Sixteen Questions for a Nanobody to Put to a Small, Arginine-Rich Target

The starting design is a nanobody, a single antibody domain that usually grips its target with three loops, CDR1, CDR2 and CDR3. Its target is a DUF1737 domain-containing protein from Methylopila. All the structures here are modelled, and every binding effect is a computational prediction, not a measurement.

Target sequence: MKLYRLLTGPDDSAFCKRVSGALSKGWALAGSPSLTYDPVRQTVIAAQAVTKEVPDVEFSDEIKLSDW
Starting nanobody: DVQLVESGGGSVQAGGSLRLSCAASGRIDDDSAMAWFRQAPGKEREFVVAIEWADEVTSYADSVKGRFTISVDNAKDTVYLQMNSLKPEDTAVYYCAAGIGISTRPRVYEYWGLGTQVTVSS

The predicted pose of the binder on its target:
């Protein structure tokens, strides 16, 4: 199966650690990151899509993406 | 809506340990972060530590690195703060917070507990 995650969070080093952690688990970057300004929180929110191929496993609604 | 309830505060001598808990009621998104802030009398609320809920990525203030450890229990929707080697400078009201991601800025956190007092005597 092919899995998809859209990682989101404030634009800082913690977000980079999340993306790096996903890469270390075998996730691949899917497209360029997106940035937007949240005026209520007065902070930039980053988003980065990642995908992962997991052969011989069927997708189900019970899959928790952070476990992979 | 999320409600946060802190517990585990108290008085301890310098060098001692305490473990704080923050129980969350309501739904916590996988991309959410939980954080501890603290406020001493006459000072602004300062960042202590945060953890991203799903991937357990952490960020610690320099003043607490190596002494404090944050962890999560997904089954109980609870965040813990193990505080070791406590110093009088750690005396403050400790607040649990929840928000859209890890940040040192209080404004990022939408939900706050009422706080628990930690007192460290020399």
């Amino acid at each position: 199966m092919k899995l998809y995650r859209l990682l989101t969070g404030p634009d800082d080093s913690a977000f980079c650690k999340r993306v790096s952690g996903a890469l270390s688990k075998g996730w691949a970057l899917a497209g360029s990151p997106s940035l937007t300004y949240d005026p209520v929180r007065q902070t930039v929110i980053a988003a980065q899509a990642v995908t992962k191929e997991v052969p011989d496993v069927e997708f189900s609604d019970e899959i928790k993406l952070s476990d992979w | 809506d999320v409600q946060l309830v802190e517990s585990g505060g108290g008085s301890v001598q310098a060098g001692g340990s305490l473990r704080l808990s923050c129980a969350a009621s309501g739904r916590i998104d996988d991309d959410s972060a939980m954080a501890w802030f603290r406020q001493a009398p006459g000072k602004e609320r300062e960042f202590v530590v945060a953890i991203e809920w799903a991937d357990e990525v952490t960020s610690y203030a320099d003043s607490v690195k190596g002494r404090f450890t944050i962890s999560v229990d997904n089954a109980k929707d609870t965040v813990y703060l193990q505080m070791n080697s406590l110093k009088p400078e750690d005396t403050a009201v400790y607040y649990c917070a929840a928000g859209i991601g890890i940040s040192t800025r209080p404004r990022v956190y939408e939900y706050w507990g009422l706080g628990t007092q930690v007192t460290v005597s020399s």

Residues are numbered in order along each chain. The starting nanobody has no reliably predicted placement on the target, so at first there is no trustworthy interface to read. It does have a strongly acidic CDR1, with D29, D30 and D31 in a row, while the target carries several arginines and lysines. Each variant below changes the best design so far, called the baseline.

Problem: What happens if two acidic residues become neutral, D31->S in CDR1 and E52->Q in CDR2, while I100->L reshapes a greasy side chain in CDR3?

Solution: This variant is predicted to bind worse, so the baseline stays. Neither design has a dependable placement, so no contact can be credited or blamed. The substitutions remove two negative charges, which may matter against a basic target, but the three changes came together and cannot be separated.

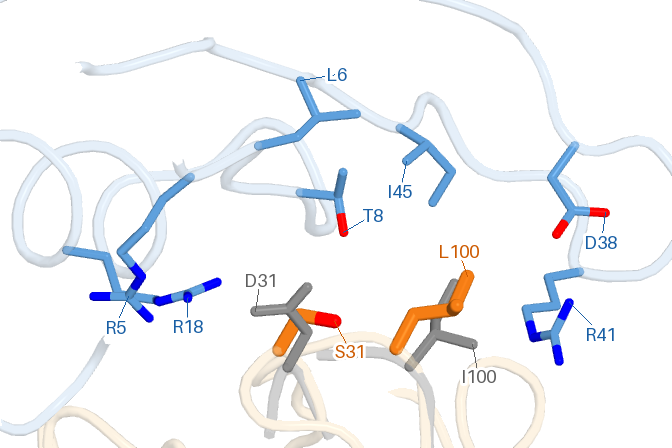
Close-up of D31->S and I100->L, with the old side chains gray, the new ones orange and target residues including R5, T8, R18 and R41 blue. Throughout, dashed lines are the polar contacts of just the one model drawn; the text follows the consensus of the predictions, so the two can differ.

Problem: Does the binder do better with D31->S in CDR1, V57->G in CDR2 and R107->S in CDR3, three substitutions that all leave smaller side chains?

Solution: Predicted affinity falls, and the baseline is kept. The placement is again too uncertain to explain the result. One possible reason is that the smaller side chains offer less to hold on with, glycine having no side chain beyond a hydrogen. Which substitution matters most remains open.

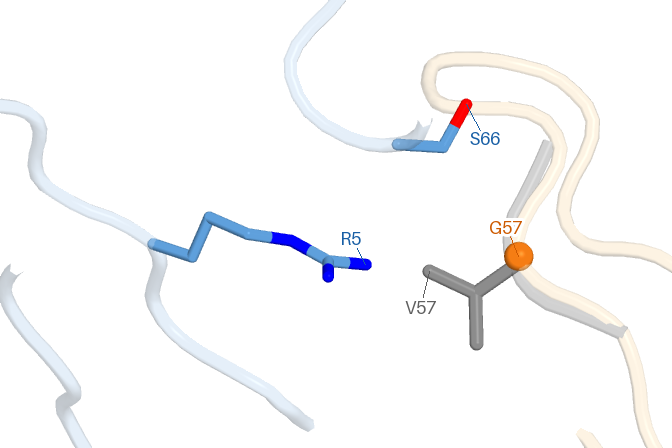
Close-up of V57->G, with the old binder laid onto the new pose and target residues R5 and S66 drawn.

Problem: Can one extra negative charge in CDR2, T58->E, make use of the target's basic character?

Solution: Predicted binding is essentially unchanged, and the baseline stays. With no reliable placement before or after, the model does not show position 58 meeting the target. A charge helps only if it has a partner within reach, and none can be identified here.

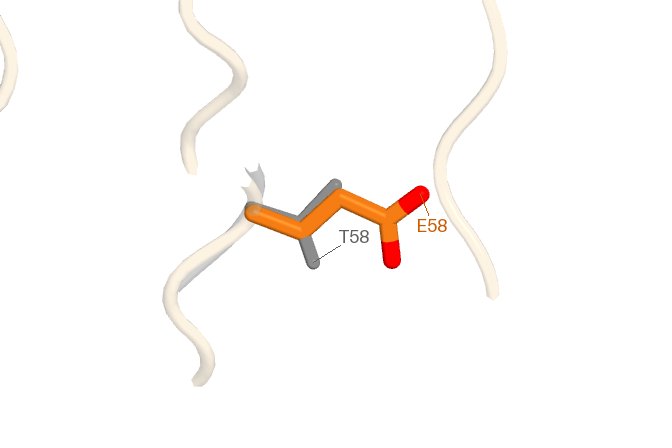
Close-up of T58->E, where no target residue is close enough to be drawn.

Problem: What if D31->N swaps an acid for its neutral amide in CDR1, joined by S32->T beside it and V57->I in CDR2?

Solution: This variant is predicted to bind far better and becomes the new baseline. It also brings a readable interface. The N31 side chain hydrogen-bonds to the backbone of the target's L6 and T8 and to the side chains of T8 and R18, while resting against L7 and T8. I57 lies against the target's K17 and R18, but T32 makes no steady contact. Asparagine's polar amide plausibly suits this strand edge, though the gain belongs to the three substitutions together.

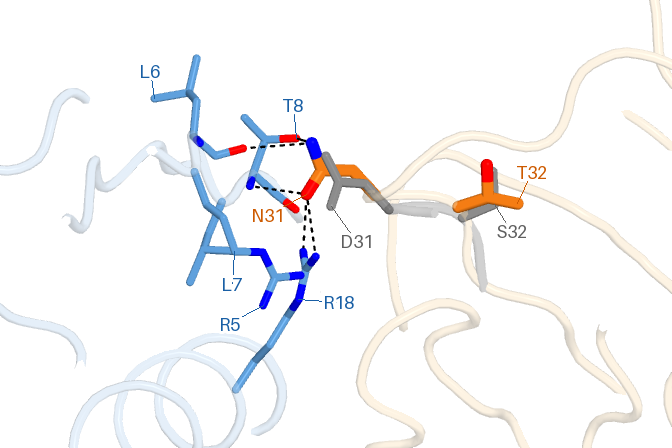
Close-up of D31->N and S32->T, with target residues R5, L6, L7, T8 and R18 drawn.

Problem: In CDR3, does it matter which basic residue sits at position 105, if R105->K is the only change?

Solution: Computed binding stays level, so the baseline is not replaced. R105 hydrogen-bonds to the backbone of the target's Q42, whereas K105 has only slight contact with that residue. The positive charge is kept, and the lost hydrogen bond seems to cost little in the prediction.

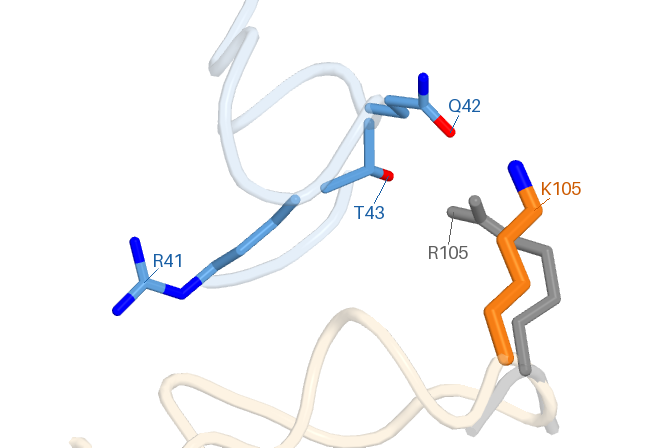
Close-up of R105->K, with target residues R41, Q42 and T43 drawn.

Problem: How does the interface respond to I57->D in CDR2 together with I102->A and R107->H in CDR3?

Solution: Predicted binding is reduced, and the baseline stays. I57 had covered the target's K17 and R18, but D57 only grazes R18. A102 touches the target's A14 more weakly than I102 did, and H107 loses the hydrogen bond that R107 made to Q42. Elsewhere, E52 and D55 lose their salt bridges with R18. New contacts from S103 and R105 to the target's D12 do not make up the difference. Lost greasy surface is a likely contributor, but the substitutions are not separated.

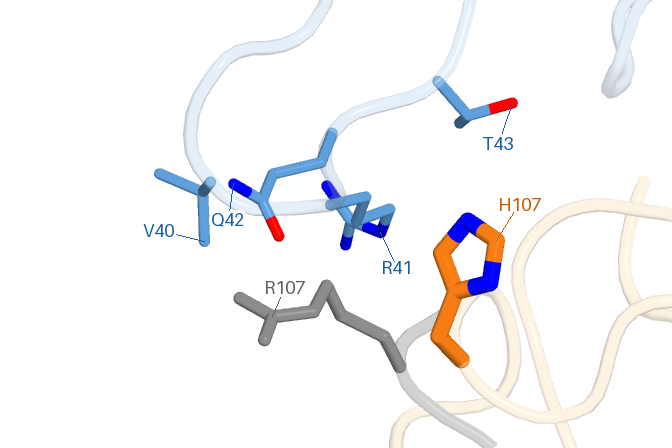
Close-up of R107->H, with target residues V40, R41, Q42 and T43 drawn.

Problem: Is the negative charge at position 55 in CDR2 needed, or will the similarly sized amide from D55->N do?

Solution: The variant is predicted to bind far worse, so D55 remains in the baseline. D55 forms salt bridges with the target's R5 and R18 and also rests against R18. With N55, the reliable placement is lost. Since this is a single substitution of similar size, the missing charge is the natural explanation.

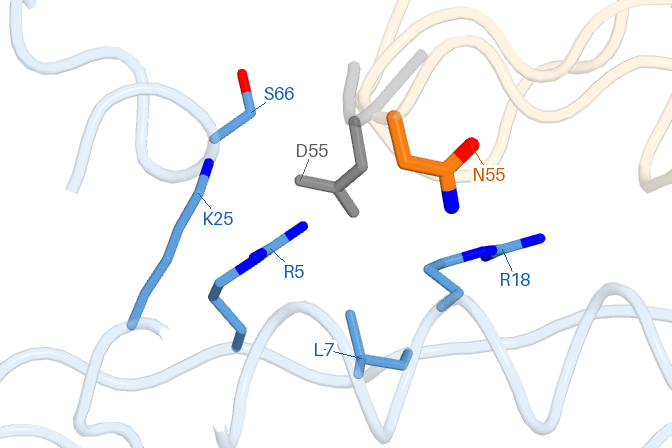
Close-up of D55->N, with target residues R5, L7, R18, K25 and S66 drawn.

Problem: What do three CDR3 substitutions do together: R105->K, R107->L, and E110->D, which shortens an acid?

Solution: Predicted affinity rises, and this variant becomes the new baseline. K105 now hydrogen-bonds to the backbone of the target's Q42, as R105 did. L107 still lies against R41 and Q42, though R107's hydrogen bond to Q42 is gone. D110 keeps E110's salt bridge with R41, and the binder's V108 gains contact with P10. R105->K alone left the prediction level, so the gain probably involves the other two substitutions or the combination. Leucine may suit position 107 because it avoids placing a positive charge beside R41.

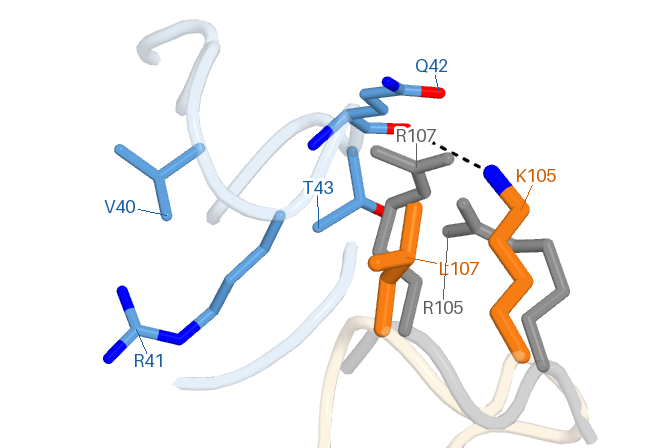
Close-up of R105->K and R107->L, with target residues V40, R41, Q42 and T43 drawn.

Problem: Could an aromatic ring replace a charge in CDR2, through E52->Y alone?

Solution: Computed binding goes up, and Y52 joins the baseline. E52 had a salt bridge with the target's R18. Y52 gives that up but lies against both A14 and R18. D30 also loses its salt bridge with R18, while N31 regains contact with L7 and the framework residue N74 gains a hydrogen bond to K64. A broad aromatic side chain can cover alanine and arginine alike, and D55 still supplies R18 with a negative charge.

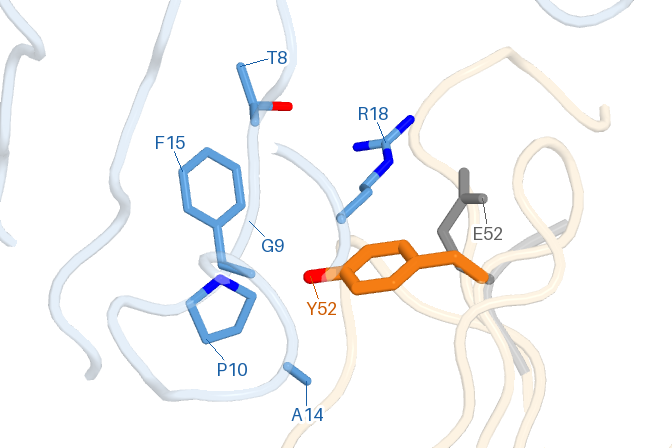
Close-up of E52->Y, with target residues T8, G9, P10, A14, F15 and R18 drawn.

Problem: What follows from returning an acid to position 52 with Y52->D, alongside K105->H and D110->F in CDR3?

Solution: Predicted binding drops sharply, and the baseline holds. The reliable placement disappears, taking with it Y52's cover over A14 and R18, K105's hydrogen bond to the backbone of Q42 and D110's salt bridge with R41. D110->F removes a charge that faced an arginine, a plausible cause of harm, but the blame cannot be divided among the three.

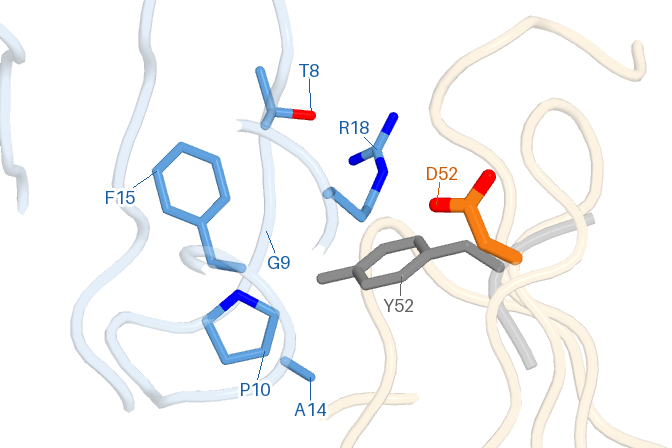
Close-up of Y52->D, with target residues T8, G9, P10, A14, F15 and R18 drawn.

Problem: Can a large aromatic residue take over at position 55, with D55->W in CDR2 joined by S103->N and K105->S in CDR3?

Solution: The variant is predicted to bind much worse, leaving the baseline in place. W55 does find surface, lying against the target's R5, R18, G21 and A22, but it cannot form D55's salt bridges with the two arginines. N103 makes only light contacts, and S105 has no steady one. The lost charge at 55 is a likely factor, consistent with D55->N, though three substitutions share this result.

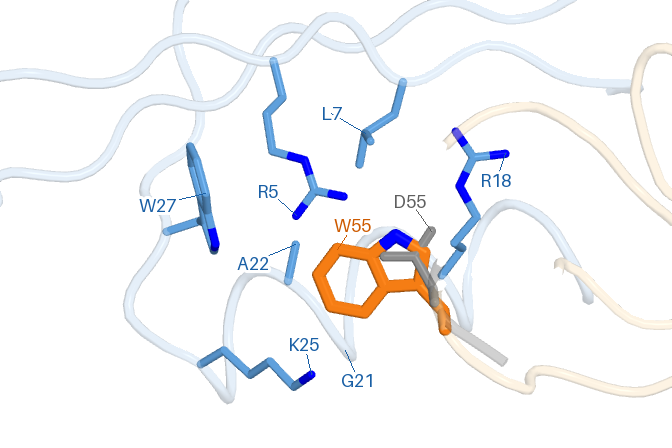
Close-up of D55->W, with target residues including R5, R18, G21 and A22 drawn.

Problem: Does position 107 in CDR3 need a greasy side chain, or will the smaller, partly polar one from L107->T serve?

Solution: Predicted binding is about the same, so the baseline is unchanged. L107 lies against the target's R41 and Q42. T107 keeps contact with R41 and adds a hydrogen bond to its backbone, but loses Q42. The new polar contact may offset the smaller contact surface.

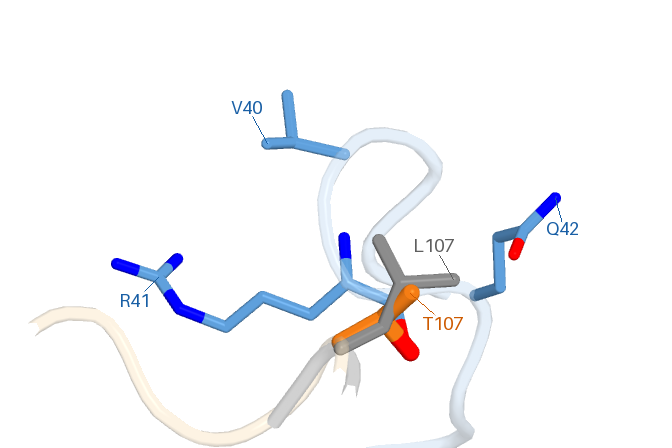
Close-up of L107->T, with target residues V40, R41 and Q42 drawn.

Problem: What if N31->F puts a ring in CDR1, while S59->A trims CDR2 and L107->E adds an acid to CDR3?

Solution: Predicted affinity falls steeply, and the baseline stays. No dependable placement remains. Phenylalanine cannot make the side-chain hydrogen bonds that N31 forms with L6, T8 and R18, which is a reasonable suspect. S59 had no steady contact to lose. The effect of E107 cannot be told apart from that of F31.

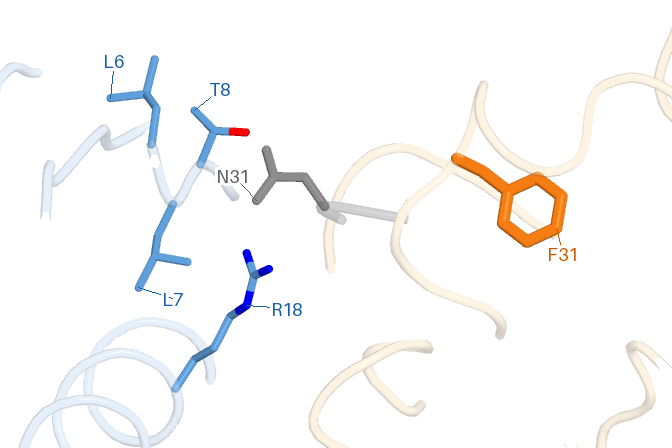
Close-up of N31->F, with the variant laid onto the earlier design's pose and target residues L6, L7, T8 and R18 drawn.

Problem: Is asparagine itself important at position 31, or is the smaller polar residue from N31->T enough?

Solution: On its own, this substitution is predicted to make binding far worse, so N31 stays in the baseline. T31 has no steady contact with the target, and all of N31's contacts with L6, L7, T8 and R18 go. N74 also loses its hydrogen bond to K64. Threonine is polar but lacks the amide, which probably explains why it cannot stand in.

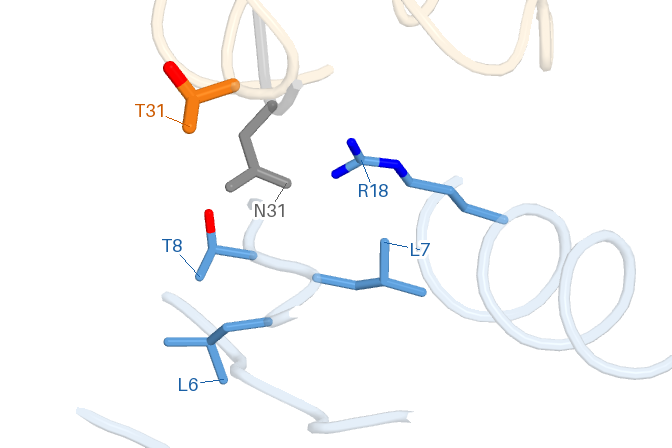
Close-up of N31->T, with target residues L6, L7, T8 and R18 drawn.

Problem: How does the design take N31->S in CDR1, Y52->Q in CDR2 and G101->A in CDR3 together?

Solution: Computed binding goes down by a large margin, and the baseline is retained. The reliable placement is lost, along with N31's hydrogen bonds and Y52's contact with A14 and R18. Serine is smaller than asparagine and glutamine has no aromatic ring, so either could contribute. G101 had only slight contact with P10, and its share is unknown.

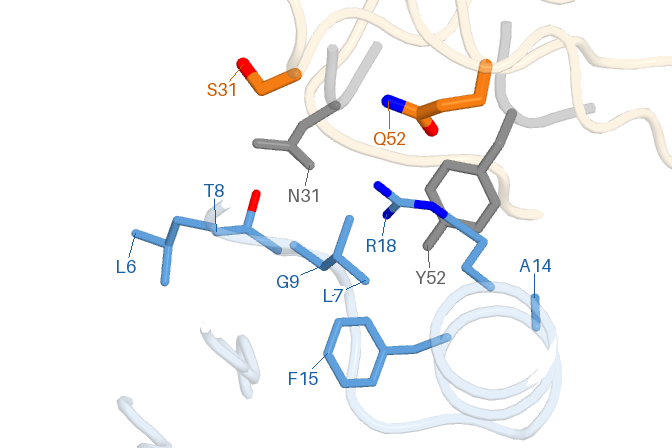
Close-up of N31->S and Y52->Q, with target residues including L6, T8, A14 and R18 drawn.

Problem: Would a larger, aromatic side chain at position 107 in CDR3, from L107->F, improve on leucine?

Solution: It is predicted to bind worse, and L107 stays. F107 lies against the same two target residues, R41 and Q42, so the contacts do not explain the drop. The ring's extra bulk may fit less comfortably, but that is only a guess.

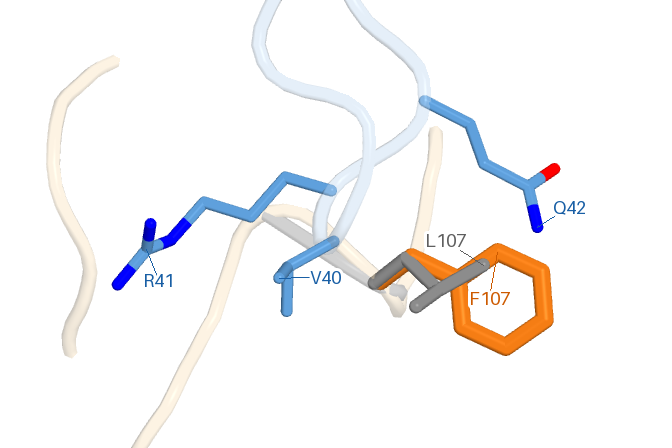
Close-up of L107->F, with target residues V40, R41 and Q42 drawn.

The best design overall is therefore the baseline set by E52->Y. It differs from the start by D31->N, S32->T, E52->Y, V57->I, R105->K, R107->L and E110->D, and is predicted to bind far better.

Final nanobody: DVQLVESGGGSVQAGGSLRLSCAASGRIDDNTAMAWFRQAPGKEREFVVAIYWADEITSYADSVKGRFTISVDNAKDTVYLQMNSLKPEDTAVYYCAAGIGISTKPLVYDYWGLGTQVTVSS

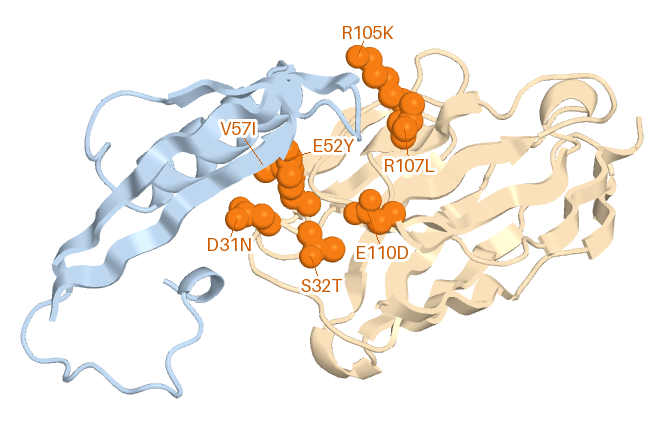
The whole final complex, with the target pale blue, the binder pale orange and the side chains that differ from the start shown as orange spheres.

What does this target want from a binder? The predictions favor asparagine at 31, where it hydrogen-bonds along the target's L6 to T8 strand and to R18. Threonine alone fails there, and serine and phenylalanine appear only in losing combinations. They also favor an acid at 55 to pair with R5 and R18: asparagine alone costs a great deal, and tryptophan does no better in company.

At 52, tyrosine beats glutamate in a direct swap, covering A14 and R18. Greasy residues at 57, against K17 and R18, and at 102, against A14, look useful, but neither has been tested alone. In CDR3, an acid at 110 pairs with R41, while K105 reaches the backbone of Q42; their separate value is less certain. Position 107 accepts leucine or threonine about equally, but not phenylalanine as well.

The thing to avoid is leaving the target's arginines without their acidic partners, above all at 55. More negative charge is not automatically better, though: the predictions favor a neutral amide at 31 and an aromatic ring at 52. What counts is the right side chain in the right place.